Binder variants against a nuclear transport factor 2 family protein

The target was a nuclear transport factor 2 family protein from Pseudomonadota.

Target sequence: MNNDLRAIEAVTWTYLNGLYEGDVAKLAHAFHPTSALTTAQEDGTIKIVPRDEWLKAVRERPSPKAAGMTRGDHILTIDMVGPTLALVKVKCQMPPRYFTDLLSFLKVESKWQIVQKVFMTEMGT

Starting binder: MPNLRYLSDEEIDRIVSGASPREKRAYRRFYRRMYRRFRRAGAADAGSKLADILALFKALLRGH

All structures and binding outcomes described here were computed, and none was measured.

The first variant changed the starting binder, the initial reference, by Arg33→Lys, Lys49→Glu and Leu60→Phe. On the target, Arg33 had hydrogen-bonded to the Thr125 backbone, Lys49 had grazed Ala66 to Gly68, and Leu60 had rested on Met94 and Arg97. Predicted affinity was lower. Phe60 lay against target Ala57 instead, and Lys33 lost the hydrogen bond. The ring may have fitted the leucine's site poorly, though its effect was not isolated.

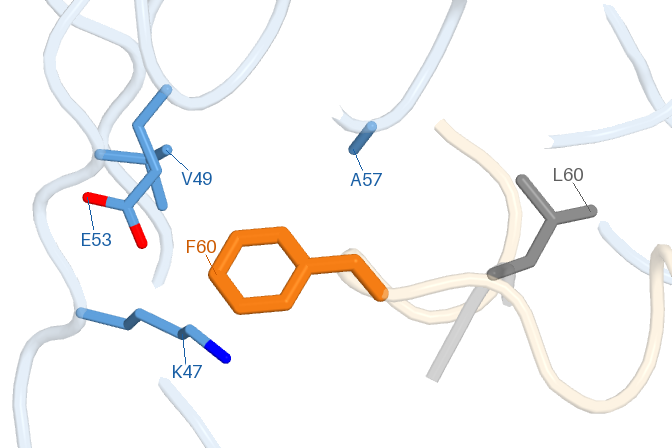
Leu60→Phe, with the old binder overlaid on the new pose, the old side chain gray, the new one orange, and target Lys47, Val49, Glu53 and Ala57 blue. The close-ups each come from a single predicted structure, whose polar contacts are dashed; the text follows the consensus of the predictions, so the two can differ.

Lys49→Met, Ala55→Thr and Gly63→Ser came next. Lys49 had lain near target Ala67, Ala55 had touched target Pro62, and the Gly63 backbone had hydrogen-bonded to target Arg61. This variant came out far behind in the prediction. Met49 and Thr55 held no steady contact, and the backbone bond was gone. Positions 55 and 63 may have had little room for larger residues.

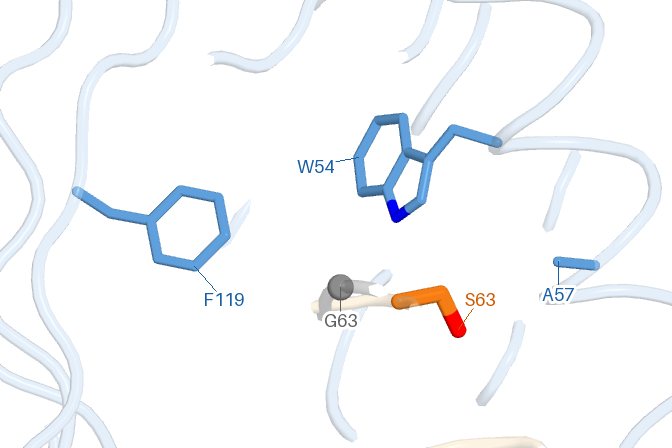
Gly63→Ser with target Trp54, Ala57 and Phe119.

Ile53→Val shortened a side chain that had brushed target Ala67 and Met69. Predicted affinity was essentially unchanged, and the reference stood. Val53 settled on target Ala67 and binder Arg37 bonded to the target Gly68 backbone, perhaps offsetting the loss of the Gly63 bond to target Arg61.

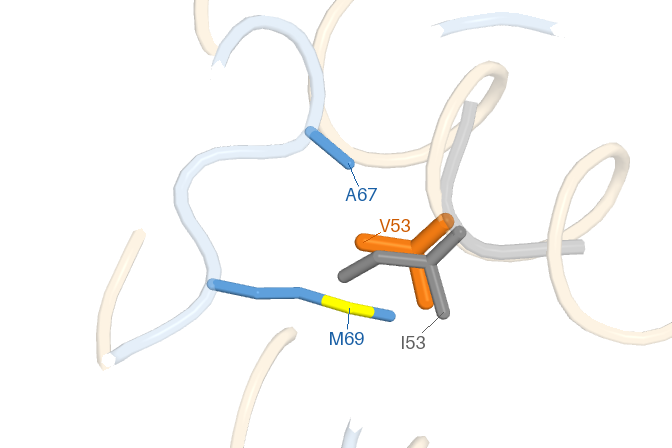
Ile53→Val with target Ala67 and Met69.

Asp52→Gln removed a charge that had sat against target Pro62 and Ala67. The variant came out level in the prediction and was not kept. Glutamine also reached target Ala66, but another polar group probably offered this nonpolar patch little.

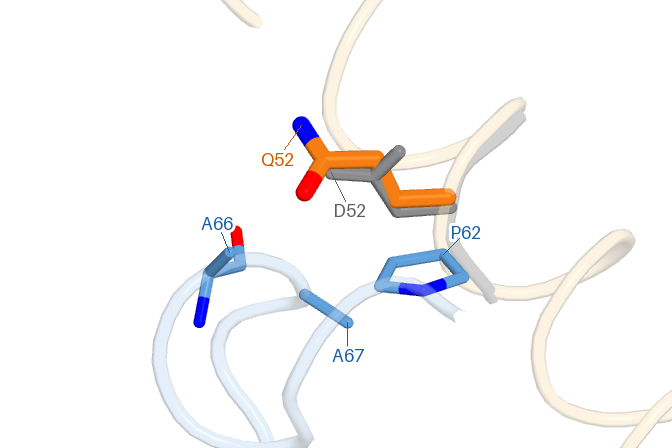
Asp52→Gln with target Pro62, Ala66 and Ala67.

Arg33→His replaced the residue bonded to the target Thr125 backbone. Predicted affinity held about steady, leaving the reference in place. His33 made no lasting contact, suggesting that the bond had contributed little.

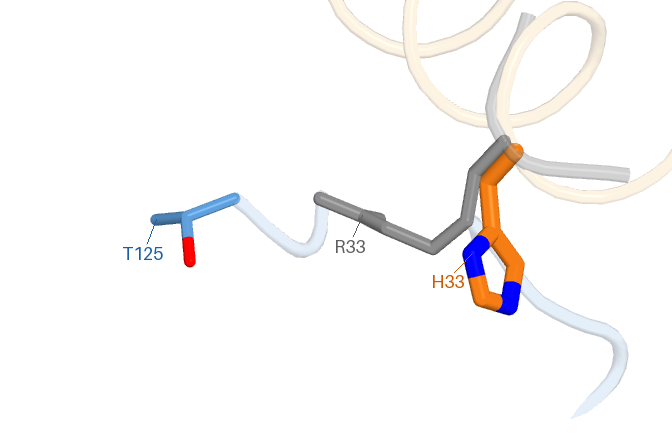
Arg33→His with target Thr125.

Asp52→Ala trimmed the side chain facing target Pro62 and Ala67. The change was predicted to stabilize the complex and entered the reference. Alanine kept both contacts, although binder Ser20 lost its hydrogen bond to target Glu42 and binder Glu23 its salt bridge to target Arg97. A methyl group probably suited the patch because it fitted without stripping water from a polar group.

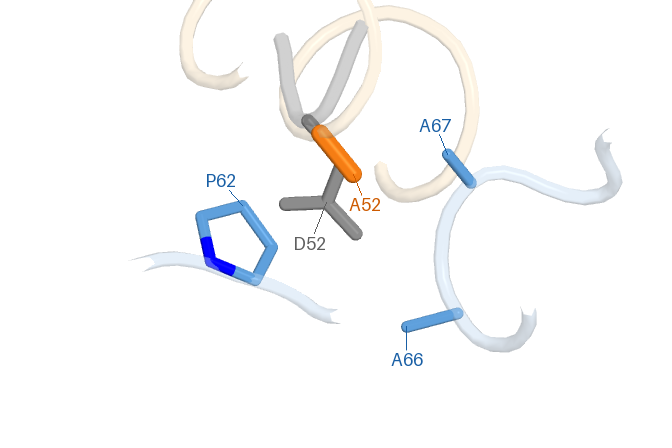
Asp52→Ala with target Pro62, Ala66 and Ala67.

Ala52→Tyr put a ring where alanine had met target Pro62 and Ala67. Predicted affinity decreased sharply. Tyrosine kept those neighbors and added target Ala66, but its bulk may have prevented the helix from seating closely.

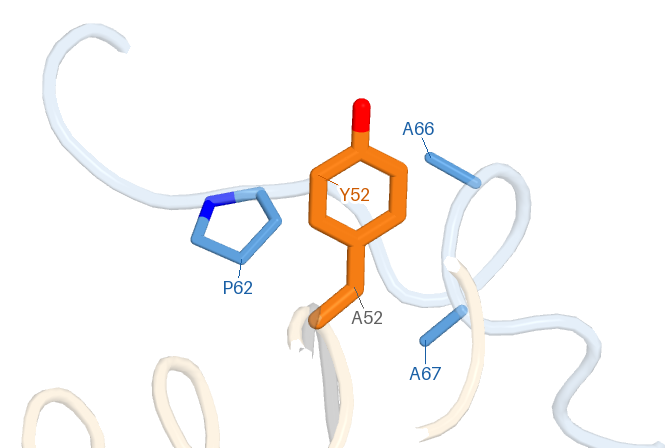
Ala52→Tyr with target Pro62, Ala66 and Ala67.

Phe30→Ile, Ala52→Ile and Leu61→Asp were tried together. On the target, Phe30 had covered Pro95 and Pro96, Ala52 had met Pro62 and Ala67, and Leu61 had skimmed Arg97. The result was expected to be a much weaker binder. Ile30 lost target Pro95, and binder Ala26 and Tyr27 lost target Met123, while the Asp61 backbone bonded to target Lys47. Ile52 kept the alanine's partners; crowding there would agree with the tyrosine result, but any of the changes could have contributed.

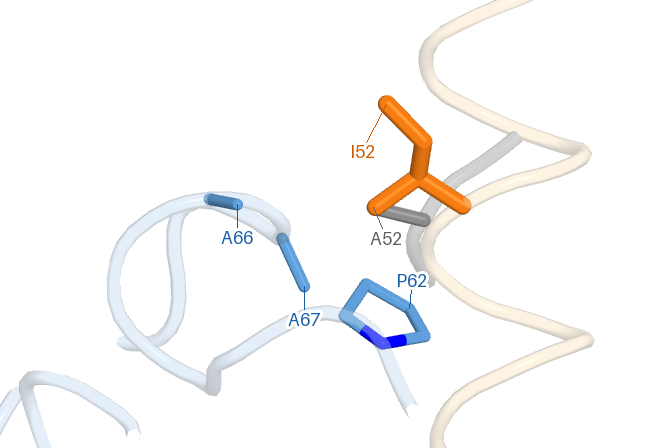
Ala52→Ile with target Pro62, Ala66 and Ala67.

Lys49→His replaced a lysine that by then lay against target Ala67 and Gly68. It was predicted to destabilize the complex greatly. Histidine only grazed that stretch, and binder His64 lost its contact with target Leu19 and its backbone bond to target Arg61. Lysine's reach and charge may both have mattered, since the variants containing glutamate or methionine here had also fallen behind.

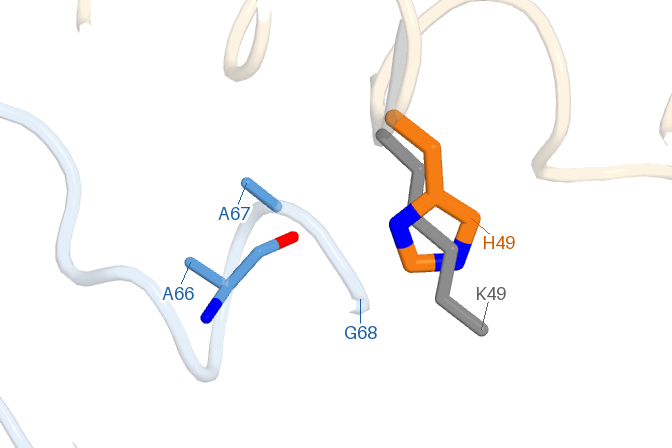
Lys49→His with target Ala66, Ala67 and Gly68.

His64→Tyr altered the binder's last residue, which had sat among target Leu19, Phe99, Lys117 and Phe119 and hydrogen-bonded to target Asp101 and Lys117. Predicted affinity increased, and this became the reference. Tyrosine occupied a different site, against target Lys47, Val49, Trp54 and Ala57, bonding to target Glu53 and keeping the backbone bond to target Arg61. That site likely suited a broad ring with a polar tip. New contacts from binder Phe30 to target Met69 and binder Arg37 to target Thr70 may also have helped.

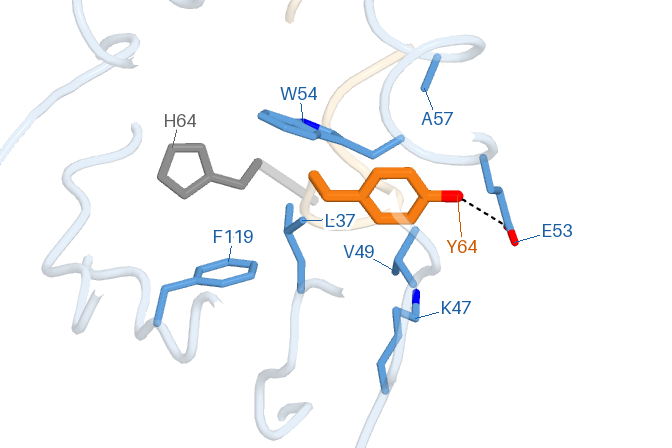
His64→Tyr with target Lys47, Val49, Glu53, Trp54 and Ala57.

Phe30→Val, Leu56→Ile and Leu61→Tyr followed. On the target, Phe30 had touched Met69, Pro95 and Pro96, Leu56 had nestled among Arg61, Pro62, Pro64 and Met69, and Leu61 had skimmed Arg97. Predicted affinity was far lower. The variant could not be placed reliably on the target, so no contacts explained the result.

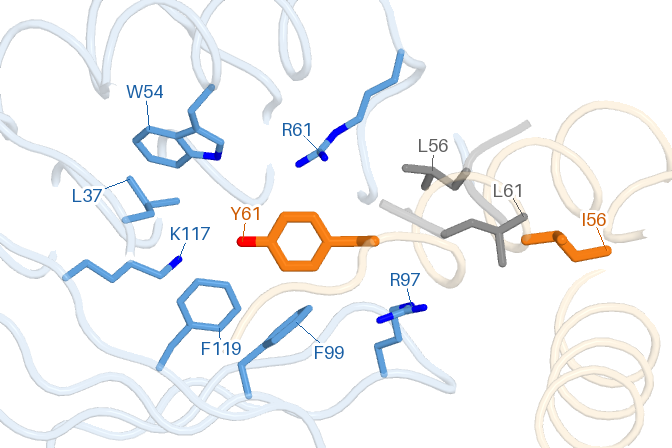
Leu61→Tyr and Leu56→Ile overlaid on the reference pose, with target Trp54, Arg61, Arg97 and Phe119.

Ala26→Met lengthened a residue resting on target Pro96 and Met123. Predicted affinity hardly moved, and alanine stayed. Methionine extended to target Gly124, near the chain end, where extra contact may have been worth little.

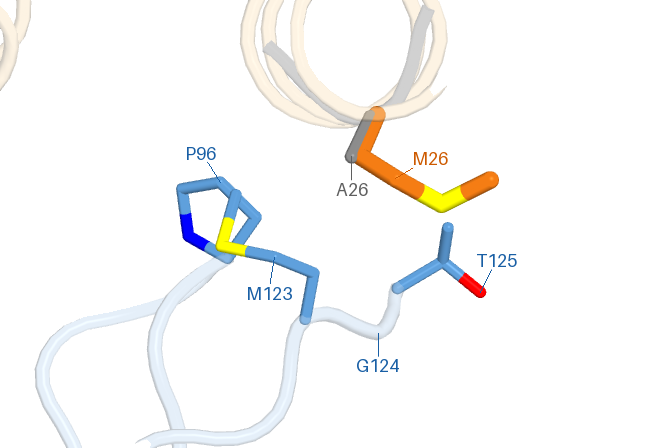
Ala26→Met with target Pro96, Met123, Gly124 and Thr125.

Leu60→Gln replaced the leucine that had lain on target Met94 and Arg97, its backbone bonded to the latter. The variant was expected to be a weaker binder. Glutamine hydrogen-bonded to target Arg97 and the Met94 backbone, but binder Leu56 lost target Pro64 and binder Tyr64 lost target Lys47. The polar bonds apparently did not repay the lost hydrophobic contact.

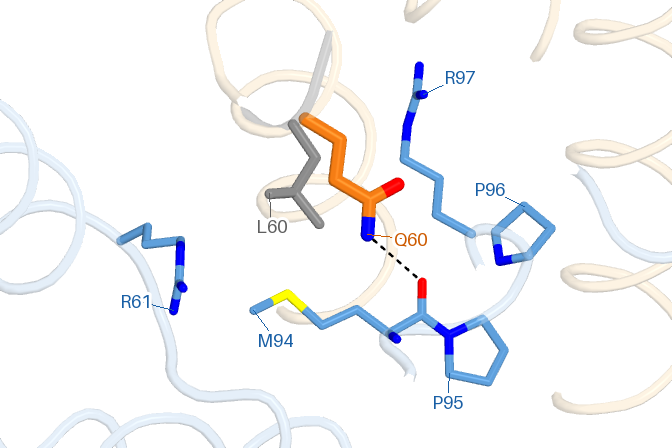
Leu60→Gln with target Arg61, Met94, Pro95, Pro96 and Arg97.

Phe30→Glu, Ile53→Leu and Arg62→Lys were combined. On the target, Phe30 had covered Met69, Pro95 and Pro96, Ile53 had touched Ala67, and the Arg62 backbone had bonded to Lys47. The variant came out ahead in the prediction, and all three changes were carried forward. Glu30 still met both prolines, Lys62 kept the backbone bond, and Leu53 spanned target Ala67 and Met69. Binder Phe38 gained target Gly68, and binder Ala52 gained target Ala66. Leucine may have improved the fit along this stretch, but no change was tested alone.

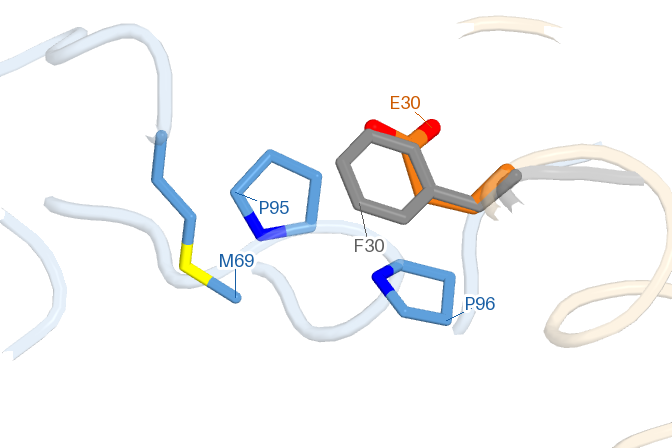
Phe30→Glu with target Met69, Pro95 and Pro96.

Phe38→Leu removed the ring touching target Gly68. Predicted affinity was similar, and the reference was retained. Leu38 had no stable partner and binder Arg37 lost its bond to target Thr70, while binder Lys49 returned to target Gly68, possibly compensating.

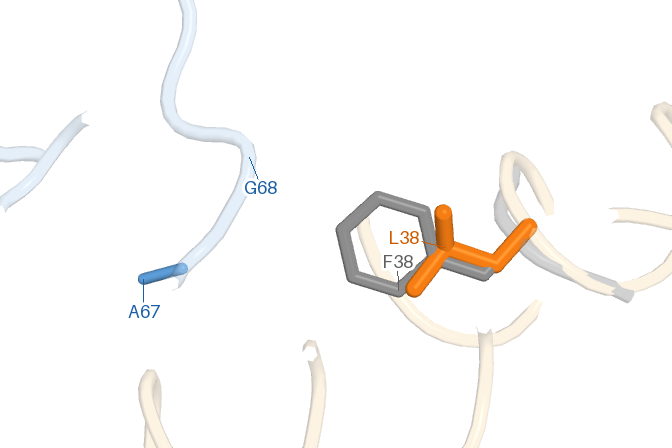
Phe38→Leu with target Ala67 and Gly68.

Tyr27→Phe, Glu30→Gln and Tyr64→His formed the next variant. Tyr27 had touched target Pro96 and Met123 and bonded to target Arg97, Glu30 had met target Pro95 and Pro96, and Tyr64 had occupied the site by target Glu53 and Trp54. Predicted affinity decreased. Phe27 lacked the hydrogen bond, Gln30 kept both prolines, and His64 returned to the pocket by target Asp101 and Lys117. Undoing the earlier gain at position 64 was a likely contributor.

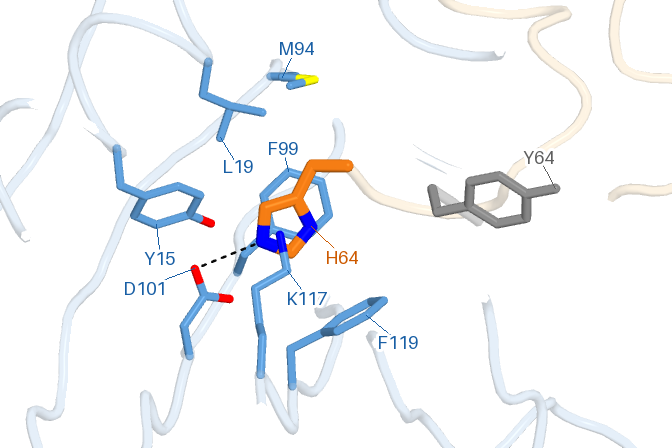
Tyr64→His with target Tyr15, Phe99, Asp101, Lys117 and Phe119.

Glu23→Trp replaced a glutamate that had touched target Met123 and lain near the negative charge of target Glu42. The prediction put the variant about even with the reference, which was kept. Tryptophan bonded to target Glu42 and spread over target Pro96, Arg97 and Thr121 to Met123, while binder Tyr27 lost target Met123. The contacts did not clearly explain why the wider footprint brought no gain.

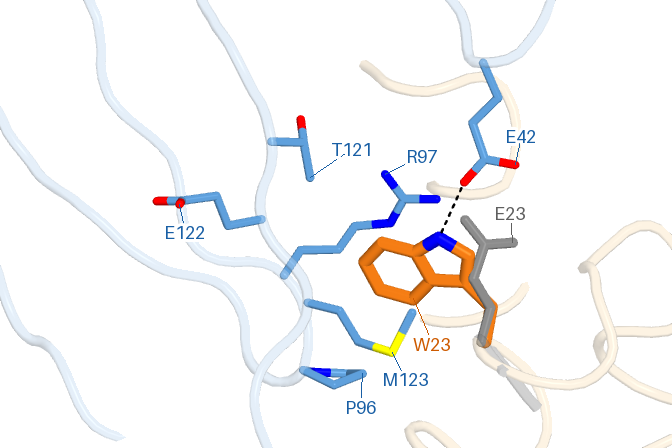
Glu23→Trp with target Glu42, Pro96, Arg97 and Met123.

Glu23→Lys, Phe57→Lys and Tyr64→Lys replaced residues that had contacted, respectively, target Met123, target Met69 and Pro96, and the site by target Trp54. Together they were predicted to destabilize the complex severely. No dependable bound arrangement emerged, so the cause remained uncertain, though exchanging two interface rings for charges was plausibly costly.

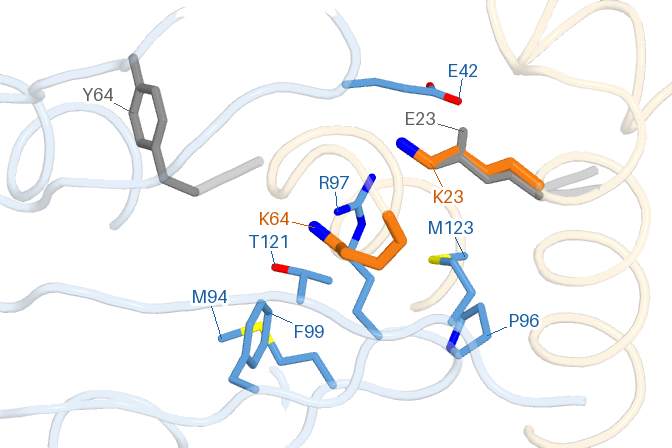
Tyr64→Lys and Glu23→Lys overlaid on the reference pose, with target Glu42, Met94, Arg97, Phe99 and Met123.

The best design overall carried Phe30→Glu, Asp52→Ala, Ile53→Leu, Arg62→Lys and His64→Tyr. It was expected to be a far stronger binder than the start, and its interface was modelled with confidence.

Final binder: MPNLRYLSDEEIDRIVSGASPREKRAYRREYRRMYRRFRRAGAADAGSKLAALLALFKALLKGY

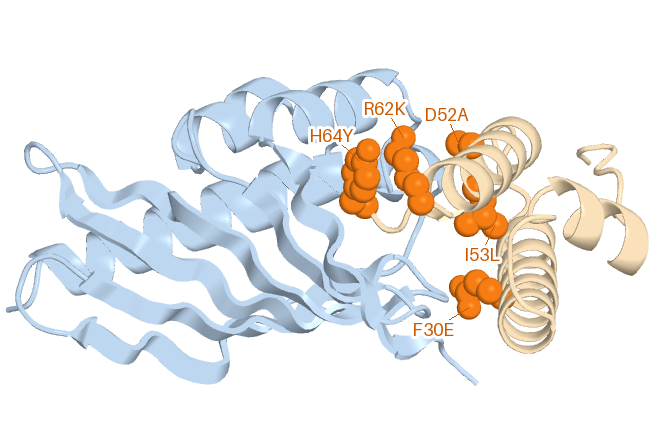
The final complex, with the target pale blue, the binder pale orange and side chains that differ from the start as orange spheres.

The predictions favored a largely nonpolar helix face, with binder Ala52, Leu53, Ala55, Leu56 and Ala59 along target Arg61 to Met69, and binder Phe57 and Leu60 reaching target Met94 to Arg97. The clearest preferences, each supported by a single change, were for a small nonpolar side chain at binder position 52, tyrosine over histidine at 64, leucine over glutamine at 60, and lysine over histidine at 49. On the neighboring helix, binder Ala26, Tyr27 and Glu30 covered target Pro96, with Tyr27 also bonding to target Arg97, though the needs of positions 27 and 30 were never isolated. Binder positions 23, 26, 33 and 38 each tolerated a substitution without benefit.

The predictions disfavored bulk at binder position 52, a polar side chain at 60 and, less certainly, lysines in place of the interface rings or larger residues at 55 and 63. Added contacts or hydrogen bonds alone were a poor guide to higher predicted affinity.